The surface this nanobody covers on its target, a DUF4160 domain-containing protein from Lactobacillus, takes in the N-terminus, several strands, part of a helix and nearby loops. Structures and outcomes alike are computed, so every verdict on binding is a prediction, not a measurement.

Target sequence: MPNYFRFKNFVLYFYAGDGIEPIHVHITEGRPSKASVKLWLLEDGTCKLAYNRTDISDKELKKLEKFIELNIYRTKL

Starting nanobody: QVQLQESGGGLVQAGGSLRLSCAASGTGFRILNMGWYRQAPGKEREFVATIDLFGGTNYADSVKGRFTISRDNAKNTVYLQMNSLKPEDTAVYYCAVFALRLGRGLGFDYYWGQGTQVTVSS

Modelled complex:
């Protein structure tokens, strides 16, 4: 079972925490690479930017964060 | 806990069709990816098809062109339309999901159904 999904030209990979880090997501344009955005997924339903090693703009990044918060964190029906 | 309820299995003649369904239910989870796996007697469980949250699909080569996976996000239900069935498609078909556990204890979990038998006679 894959731990990722595709949204527009992005791929979102989900990773469990290791006891030191929170669970997190990497966002790439294509295959996983060192050039990614990393976001922490927090228990309060928000994302926190860990780093952005891509050319993705701050404006587009805010849209991705809001997308994750609104569409991924929303509880089941 | 996420509960998975499979249905739609049965006996069908070669060349026939079946439609499998799997409904995911529960609270405090977001269902991200859904899929189907199968296991024939004496063989290892094998990948059949997956569909991601936004409709991106992947298929095993052995079923491409014959099987179609789909999902209804409002119902948290995944479907497998199986056409042009062959005796080698005979197996127990398992629904599987990848889910985000929400709230306290935020984390990712994988869930498996109990399986539904598909038997294709020659």
């Amino acid at each position: 079972m894959p731990n990722y999904f595709r949204f527009k030209n992005f791929v979102l990979y989900f990773y469990a925490g290791d006891g030191i880090e929170p669970i997190h997501v990497h966002i790439t344009e294509g295959r996983p690479s060192k050039a990614s955005v990393k976001l922490w997924l927090l228990e309060d339903g928000t994302c926190k930017l860990a780093y952005n090693r891509t050319d993705i703009s701050d404006k587009e990044l805010k849209k991705l964060e809001k997308f994750i918060e609104l569409n991924i964190y929303r509880t089941k029906l | 806990q996420v509960q998975l309820q499979e249905s739609g299995g049965g006996l069908v003649q070669a060349g026939g069709s079946l439609r499998l369904s799997c409904a995911a239910s529960g609270t405090g989870f977001r269902i991200l990816n859904m899929g189907w796996y199968r296991q024939a007697p004496g063989k290892e469980r094998e990948f059949v098809a997956t569909i991601d949250l936004f409709g991106g699909t992947n298929y095993a080569d052995s079923v491409k062109g014959r099987f179609t996976i789909s999902r209804d996000n409002a119902k948290n239900t995944v479907y497998l339309q199986m056409n042009s069935l062959k005796p080698e498609d005979t197996a127990v078909y398992y629904c599987a999901v990848f889910a985000l556990r929400l709230g306290r204890g935020l984390g990712f979990d994988y869930y498996w159904g109990q399986g539904t038998q598909v038997t294709v006679s020659s």

Numbering is sequential along each chain, not by an antibody scheme. At the start, CDR1 and CDR2 lie against the target's N-terminal segment and the helix carrying Phe67 and Ile72, while CDR3 spans target Met1, Phe14, Ile23, Glu43 and Tyr73. Each step substitutes binder residues in the best design so far and is compared with that design.

Step 1 pairs Gly26Val in CDR1 with Leu102Met in CDR3, and is predicted to be deleterious. Position 26 has no stable contact either way. Leu102 rests on target Tyr73 and Thr75, whereas methionine only grazes Tyr73, and the hydrogen bond from the binder's Gly105 backbone to target Glu43 disappears. A looser CDR3 may explain the loss, and the starting design stays.

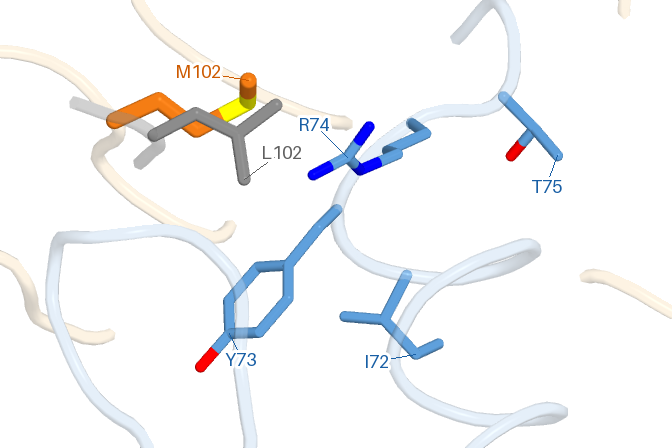
Leu102Met near target Tyr73 and Thr75, with the old side chain gray, the new one orange and target residues blue. The close-ups each come from a single predicted structure, whose polar contacts are dashed; the text counts only contacts that most of the models share.

Step 2 makes Leu106Pro and Gly107Ser in CDR3, for a predicted gain. Proline keeps leucine's contacts with target Ile23, Glu43 and Tyr73 but gives up Leu41 and Leu42. Ser107 only brushes target Ala16 and Ile23, and binder Leu100 now reaches target Tyr73. Adding a proline and removing a glycine both restrict the backbone, which may help the loop hold its shape. Both substitutions are carried forward.

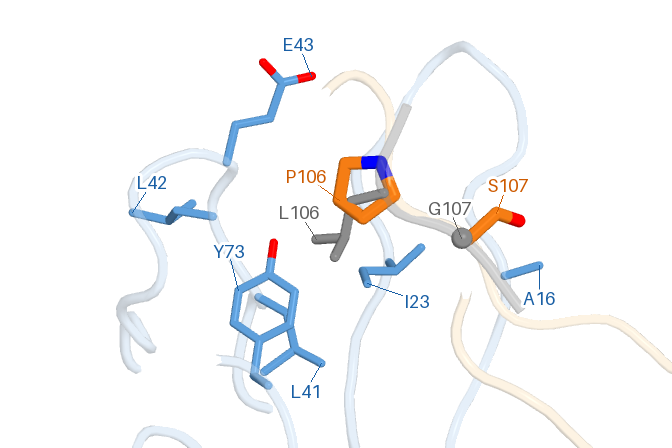
Leu106Pro and Gly107Ser beside target Ala16, Ile23, Leu41, Glu43 and Tyr73.

In step 3, Phe29Tyr in CDR1 is expected to help. Neither ring touches the target consistently, so the effect is probably indirect. The neighboring Arg30 moves its hydrogen bond from the backbone of target Asn71 to that of Arg74, and lies against Arg74 despite their shared positive charge. The contacts do not clearly explain the gain. Tyr29 is kept.

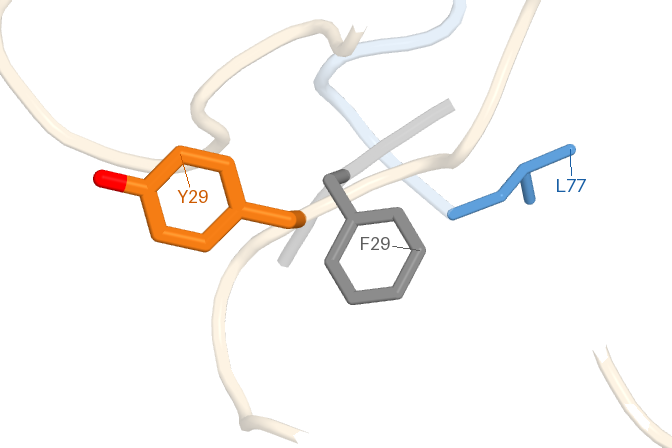
Phe29Tyr with target Leu77.

Step 4 combines Asn58Asp in CDR2 with Leu102Arg and Ser107Asp in CDR3, and computed binding goes up. Where leucine touched target Thr75, Arg102 hydrogen-bonds to the backbone of Arg74 and Lys76 and lies along Thr75 and Leu77. Arginine suits such a loop, offering a long stem for packing and donors for exposed carbonyls. Asp107 settles on target Ala16 and bonds to the Gly17 backbone, while position 58 loses a faint contact with target Tyr4. Binder Arg30 returns its bond to target Asn71. Credit cannot be divided among the three substitutions, and all join the best design so far.

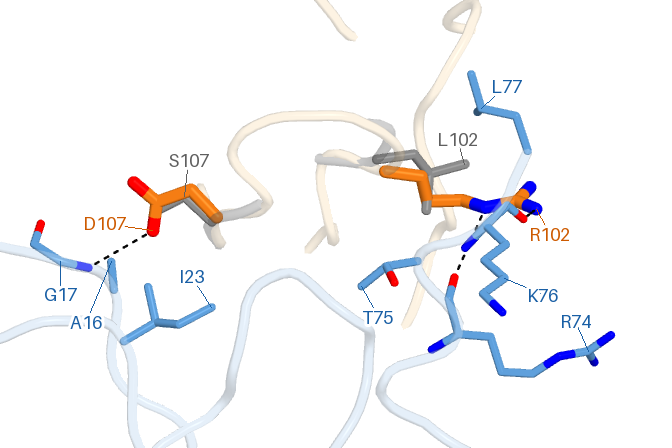
Leu102Arg and Ser107Asp with target Ala16, Gly17 and Arg74 through Leu77.

Step 5 brings Leu100Met and Pro106His to CDR3, with a large predicted loss. Met100 adds target Ile72 to its Tyr73 contact, and His106 bonds to the target Leu41 backbone. However, binder Arg102 lets go of target Thr75, Lys76 and Leu77. The local additions may come at the expense of the loop's overall fit.

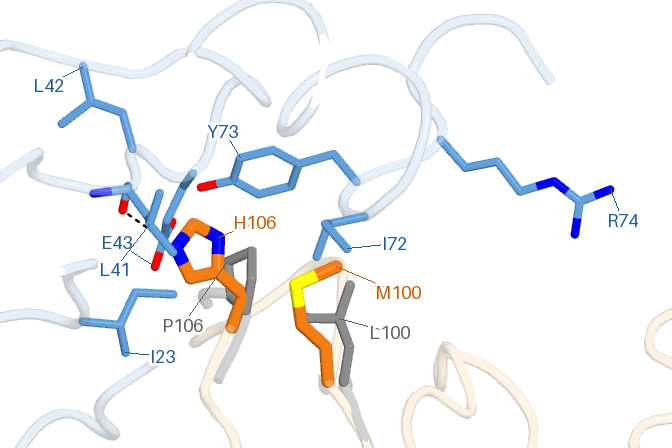
Pro106His and Leu100Met near target Ile23, Leu41, Glu43, Ile72 and Tyr73.

For step 6, Phe98Gly with Arg102Phe in CDR3, the predicted effect is strongly negative. No reliable pose emerges, so new contacts cannot be read. Glycine removes the ring that lay on target Met1, Asn3 and Phe14, and phenylalanine cannot make arginine's side-chain hydrogen bonds. Either could be responsible.

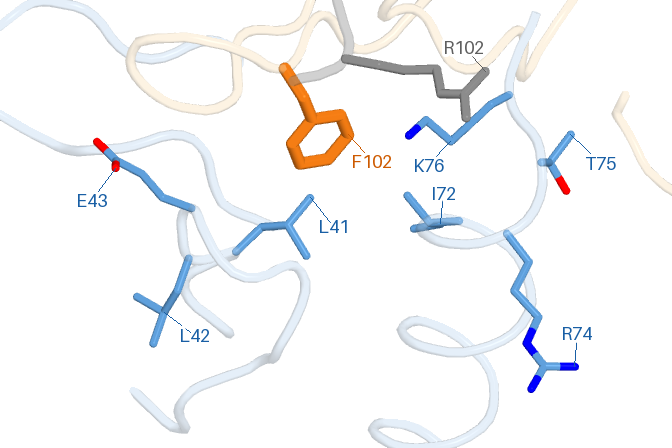
Arg102Phe with target Glu43, Ile72, Arg74, Thr75 and Lys76.

Step 7 tests Phe98Val alone, and it is expected to hurt badly. Again the complex cannot be modeled with confidence. Valine is hydrophobic but probably too short to span target Met1, Asn3 and Phe14. Together with the glycine variant, this suggests that position 98 needs bulk.

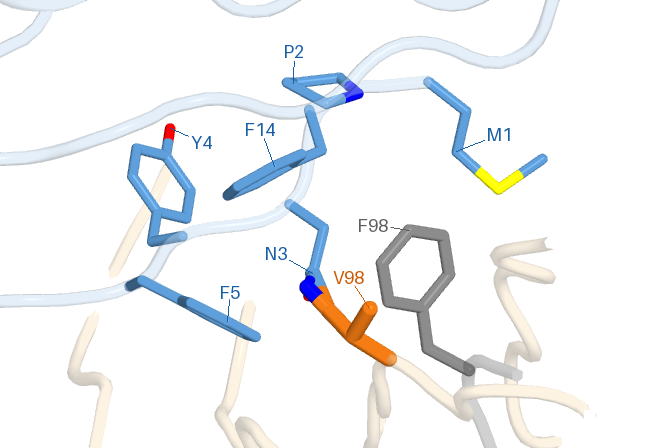
Phe98Val beside target Met1, Asn3 and Phe14.

With Met34Phe in CDR1 and Phe108Glu in CDR3, step 8 sends computed binding sharply down. Position 34 only skims target Met1 before and after. Phe108 covers target Phe14, Ala16, Ile23 and Leu41, but glutamate finds no lasting contact, and the pose shifts. A carboxylate is costly to bury on such a nonpolar patch, making it the likelier culprit.

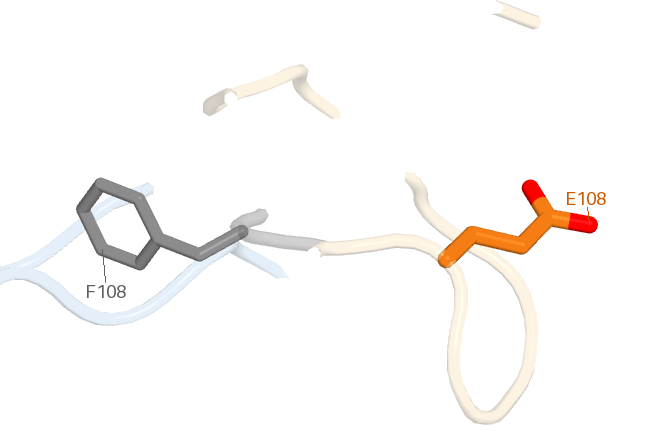
Phe108Glu, with the old binder laid onto the new pose and no target residue close enough to draw.

Step 9, Thr50Gly in CDR2, is predicted to be deleterious. Threonine sits against target Pro2, and glycine leaves that contact empty. Binder Asp58 gains a hydrogen bond to target Tyr4, while binder Asp107 slips off target Ala16. Even a small side chain seems useful for cradling the N-terminus.

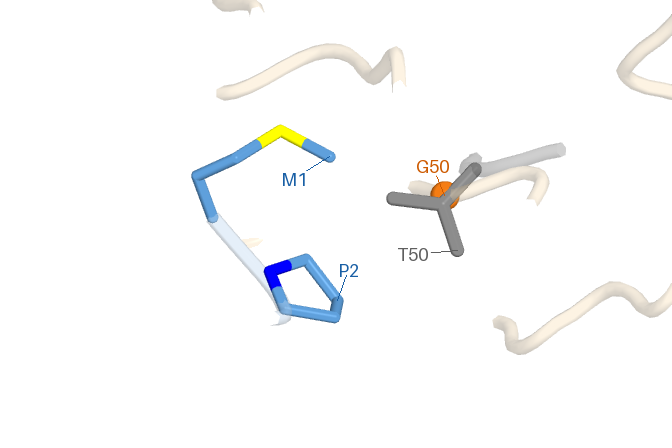
Thr50Gly next to target Met1 and Pro2.

Step 10 makes Arg30Asn in CDR1, and the predicted loss is large. Asparagine removes the like-charge pairing with target Arg74, still touches that residue, and bonds to the backbone of Ile72 and Tyr73 instead of Asn71. Binder Phe54 meanwhile loses target Ile72, and binder Arg102 loses target Thr75 and its bond to Lys76. Arginine's reach may matter more than any repulsion, with the shorter side chain drawing this region into a poorer arrangement.

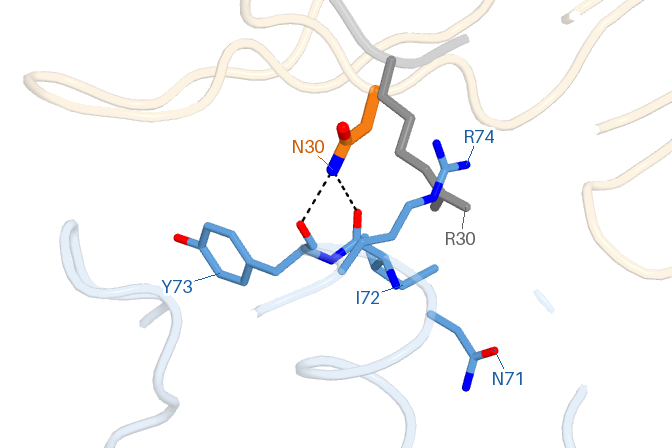
Arg30Asn with target Asn71, Ile72, Tyr73 and Arg74.

Leu100Ile and Gly103Ile, both in CDR3, make up step 11, which is expected to hurt considerably. Ile100 still meets target Tyr73. Ile103 lacks glycine's backbone-to-backbone hydrogen bond with target Thr75, and binder Arg102 loses its bond to target Lys76. A branched side chain may disallow the turn that glycine permits, though this is not tested separately.

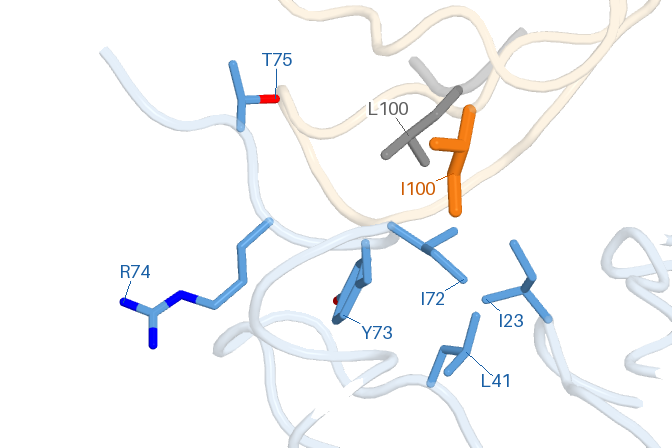
Leu100Ile near target Ile23, Leu41, Ile72 and Tyr73.

In step 12, Val97Asn and Asp107Ile in CDR3 have a strongly negative predicted effect. Position 97 remains at the fringe of target Met1. Ile107 keeps the contact with target Ala16, but its side chain cannot replace aspartate's bond to Gly17. Binder Asn33 and Leu53 also stop packing against target Phe5. The missing bond may contribute, as may a polar residue at the base of the loop.

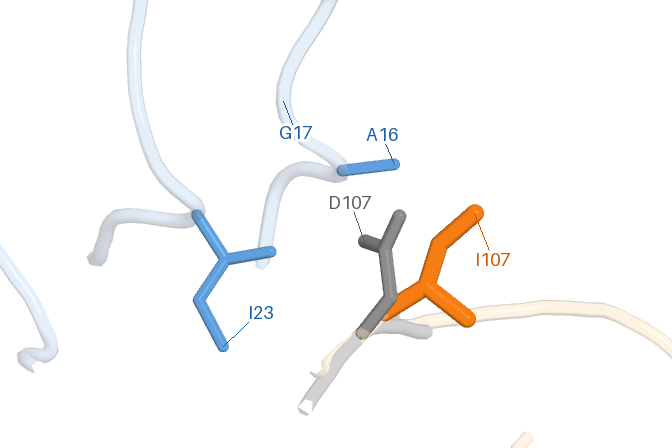
Asp107Ile beside target Ala16, Gly17 and Ile23.

Step 13 is Leu32Trp in CDR1, and computed binding falls steeply. Leucine fits against target Phe5, whereas the tryptophan variant has no dependable pose. The indole is probably too large for this space.

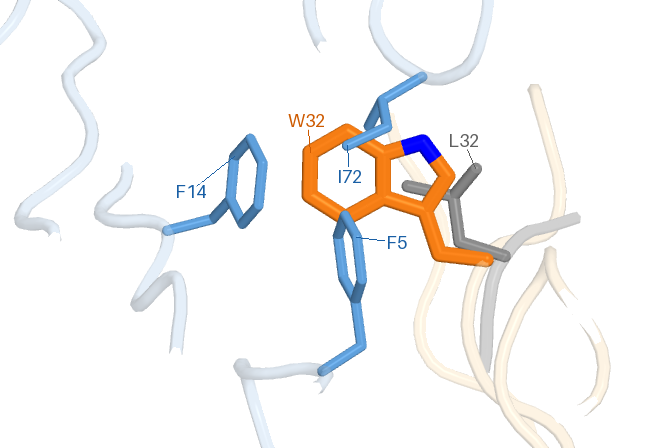
Leu32Trp with target Phe5, Phe14 and Ile72.

Step 14 joins Leu32Pro in CDR1 to Gly105Arg and Tyr110Asn in CDR3, and is predicted to be highly deleterious. The binder cannot be placed confidently. The original residues supplied packing on target Phe5, a backbone bond to Glu43 and packing on Met1, respectively. Proline could distort CDR1, arginine could crowd the CDR3 turn, and asparagine offers less surface than a ring.

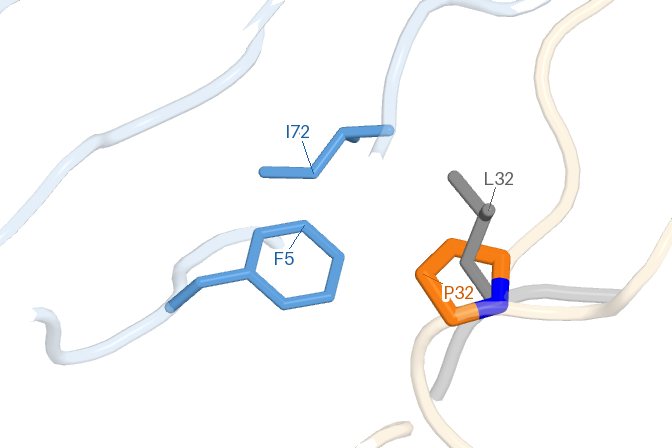
Leu32Pro near target Phe5 and Ile72, with the variant laid onto the earlier design's pose.

Step 15 changes CDR3 by Leu100Ile, Arg102Val and Tyr110Phe, giving a large predicted loss. There is no trustworthy pose to inspect. The substitutions at 100 and 110, facing target Tyr73 and Met1, are chemically mild, though not necessarily harmless. Valine has neither arginine's length nor its donors for target Arg74 and Lys76, so it is a plausible suspect.

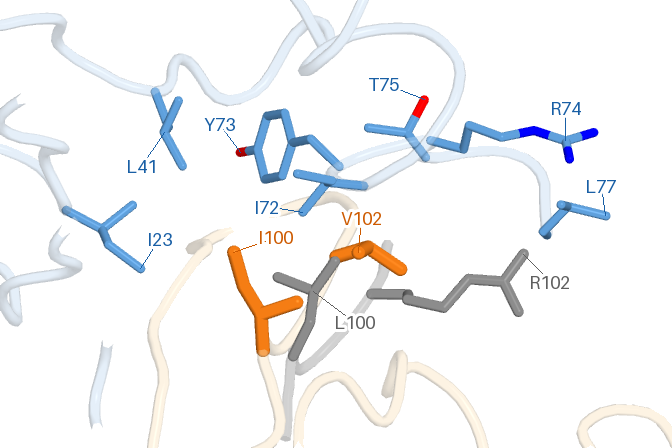
Arg102Val and Leu100Ile with target Tyr73, Arg74, Thr75 and Leu77.

In step 16, Arg102Leu, Asp107Gly and Tyr110Val in CDR3 are expected to hurt greatly. The model again settles on no convincing pose. Positions 102 and 107 revert to their starting residues, giving up the side chains that bonded to the target backbone, while valine removes the ring on target Met1. Their separate costs are unknown.

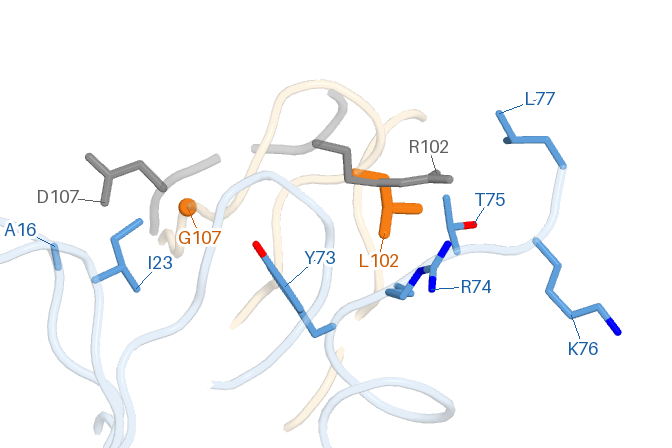
Arg102Leu and Asp107Gly with target Ala16, Ile23 and Tyr73 through Leu77.

Step 17 makes Pro106Lys, Asp107Glu and Phe108Thr in CDR3, and computed binding drops a long way. Lys106 leaves target Glu43, Tyr73 and Thr75, forming no salt bridge with the glutamate. Glu107 keeps aspartate's charge but loses target Ala16 and Gly17. Thr108 bonds to the target Ala16 backbone but uncovers Phe14, Ile23 and Leu41. That polar contact seems a poor exchange for the lost packing.

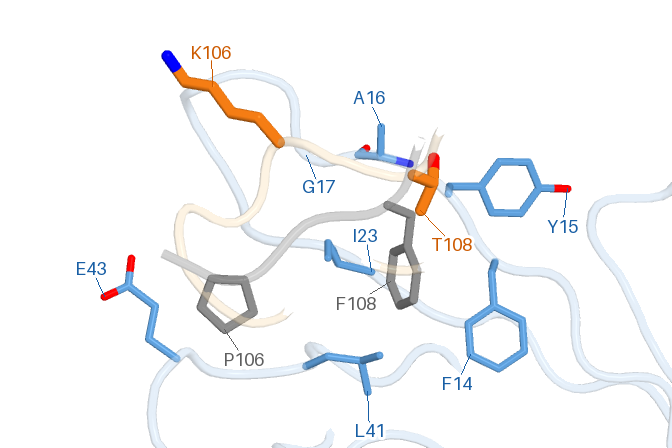
Phe108Thr and Pro106Lys near target Phe14, Ala16, Ile23, Leu41 and Glu43.

Step 18 combines Arg30Ser and Gly35Asp in CDR1 with Tyr110His in CDR3, and the predicted effect is very negative. Ser30 touches target Tyr73 but loses Asn71 and Arg74. Asp35 puts a charge at the edge of target Met1 and Pro2. His110 still contacts target Met1, but binder Phe98 no longer does. New backbone bonds from binder Tyr29 and Ile31 to target Leu77 and Thr75 apparently do not compensate. The result fits a preference for length at position 30, without isolating it.

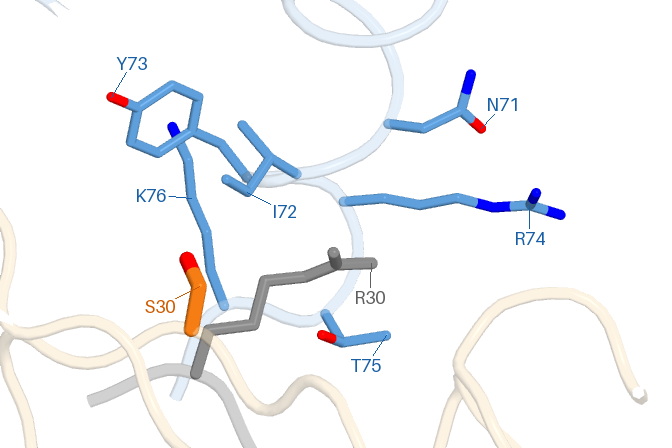
Arg30Ser with target Asn71, Tyr73 and Arg74.

Step 19 pairs Asn33Trp in CDR1 with Phe54Leu in CDR2, for a large predicted loss. Trp33 keeps a bond to the target Pro2 backbone and lies on Met1 and Pro2, but loses the bond to Tyr4 and the contact with Phe5. Leu54 touches target Phe5 and Phe7, abandoning Phe67, Asn71 and Ile72 on the helix. The pose shifts, perhaps because one side chain is too bulky and the other too small.

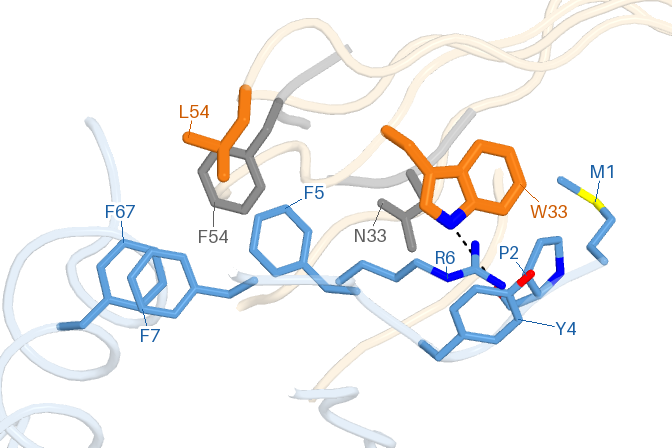
Asn33Trp and Phe54Leu with target Met1, Pro2, Tyr4, Phe5, Phe7 and Phe67.

The best design overall comes from step 4. It differs from the start by Phe29Tyr, Asn58Asp, Leu102Arg, Leu106Pro and Gly107Asp, has a confidently modeled interface, and is predicted to bind far better.

Final nanobody: QVQLQESGGGLVQAGGSLRLSCAASGTGYRILNMGWYRQAPGKEREFVATIDLFGGTDYADSVKGRFTISRDNAKNTVYLQMNSLKPEDTAVYYCAVFALRRGRGPDFDYYWGQGTQVTVSS

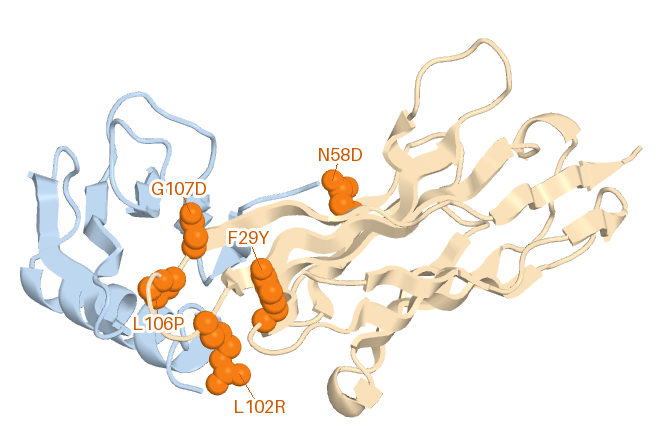
The final complex, with the target pale blue, the binder pale orange and side chains that differ from the start as orange spheres.

The predictions favor a binder that covers this target's nonpolar patches with well-sized side chains and hydrogen-bonds to its exposed backbone. Single substitutions give the clearest evidence: a large ring at binder position 98 for target Met1, Asn3 and Phe14, leucine rather than tryptophan at 32 for Phe5, threonine rather than glycine at 50 for Pro2, and a long arginine at 30 for Asn71 and Arg74. Tyrosine at 29 is also favored, apparently indirectly.

Combined substitutions point, less certainly, to aromatic residues at binder positions 54, 108 and 110, facing the target's helix, its Phe14/Ile23/Leu41 patch and Met1. They also favor binder Asn33, Arg102 and Asp107 as partners for target backbone, and Gly103, Gly105 and Pro106 for shaping CDR3. Binder Tyr37 and Leu100 complete the contacts with target Met1 and Tyr73. The changes to avoid are shrinking the aromatic anchors, putting charge on the nonpolar patches, crowding the space by target Phe5, and adding local contacts that pull binder Arg102 off the target's C-terminal loop.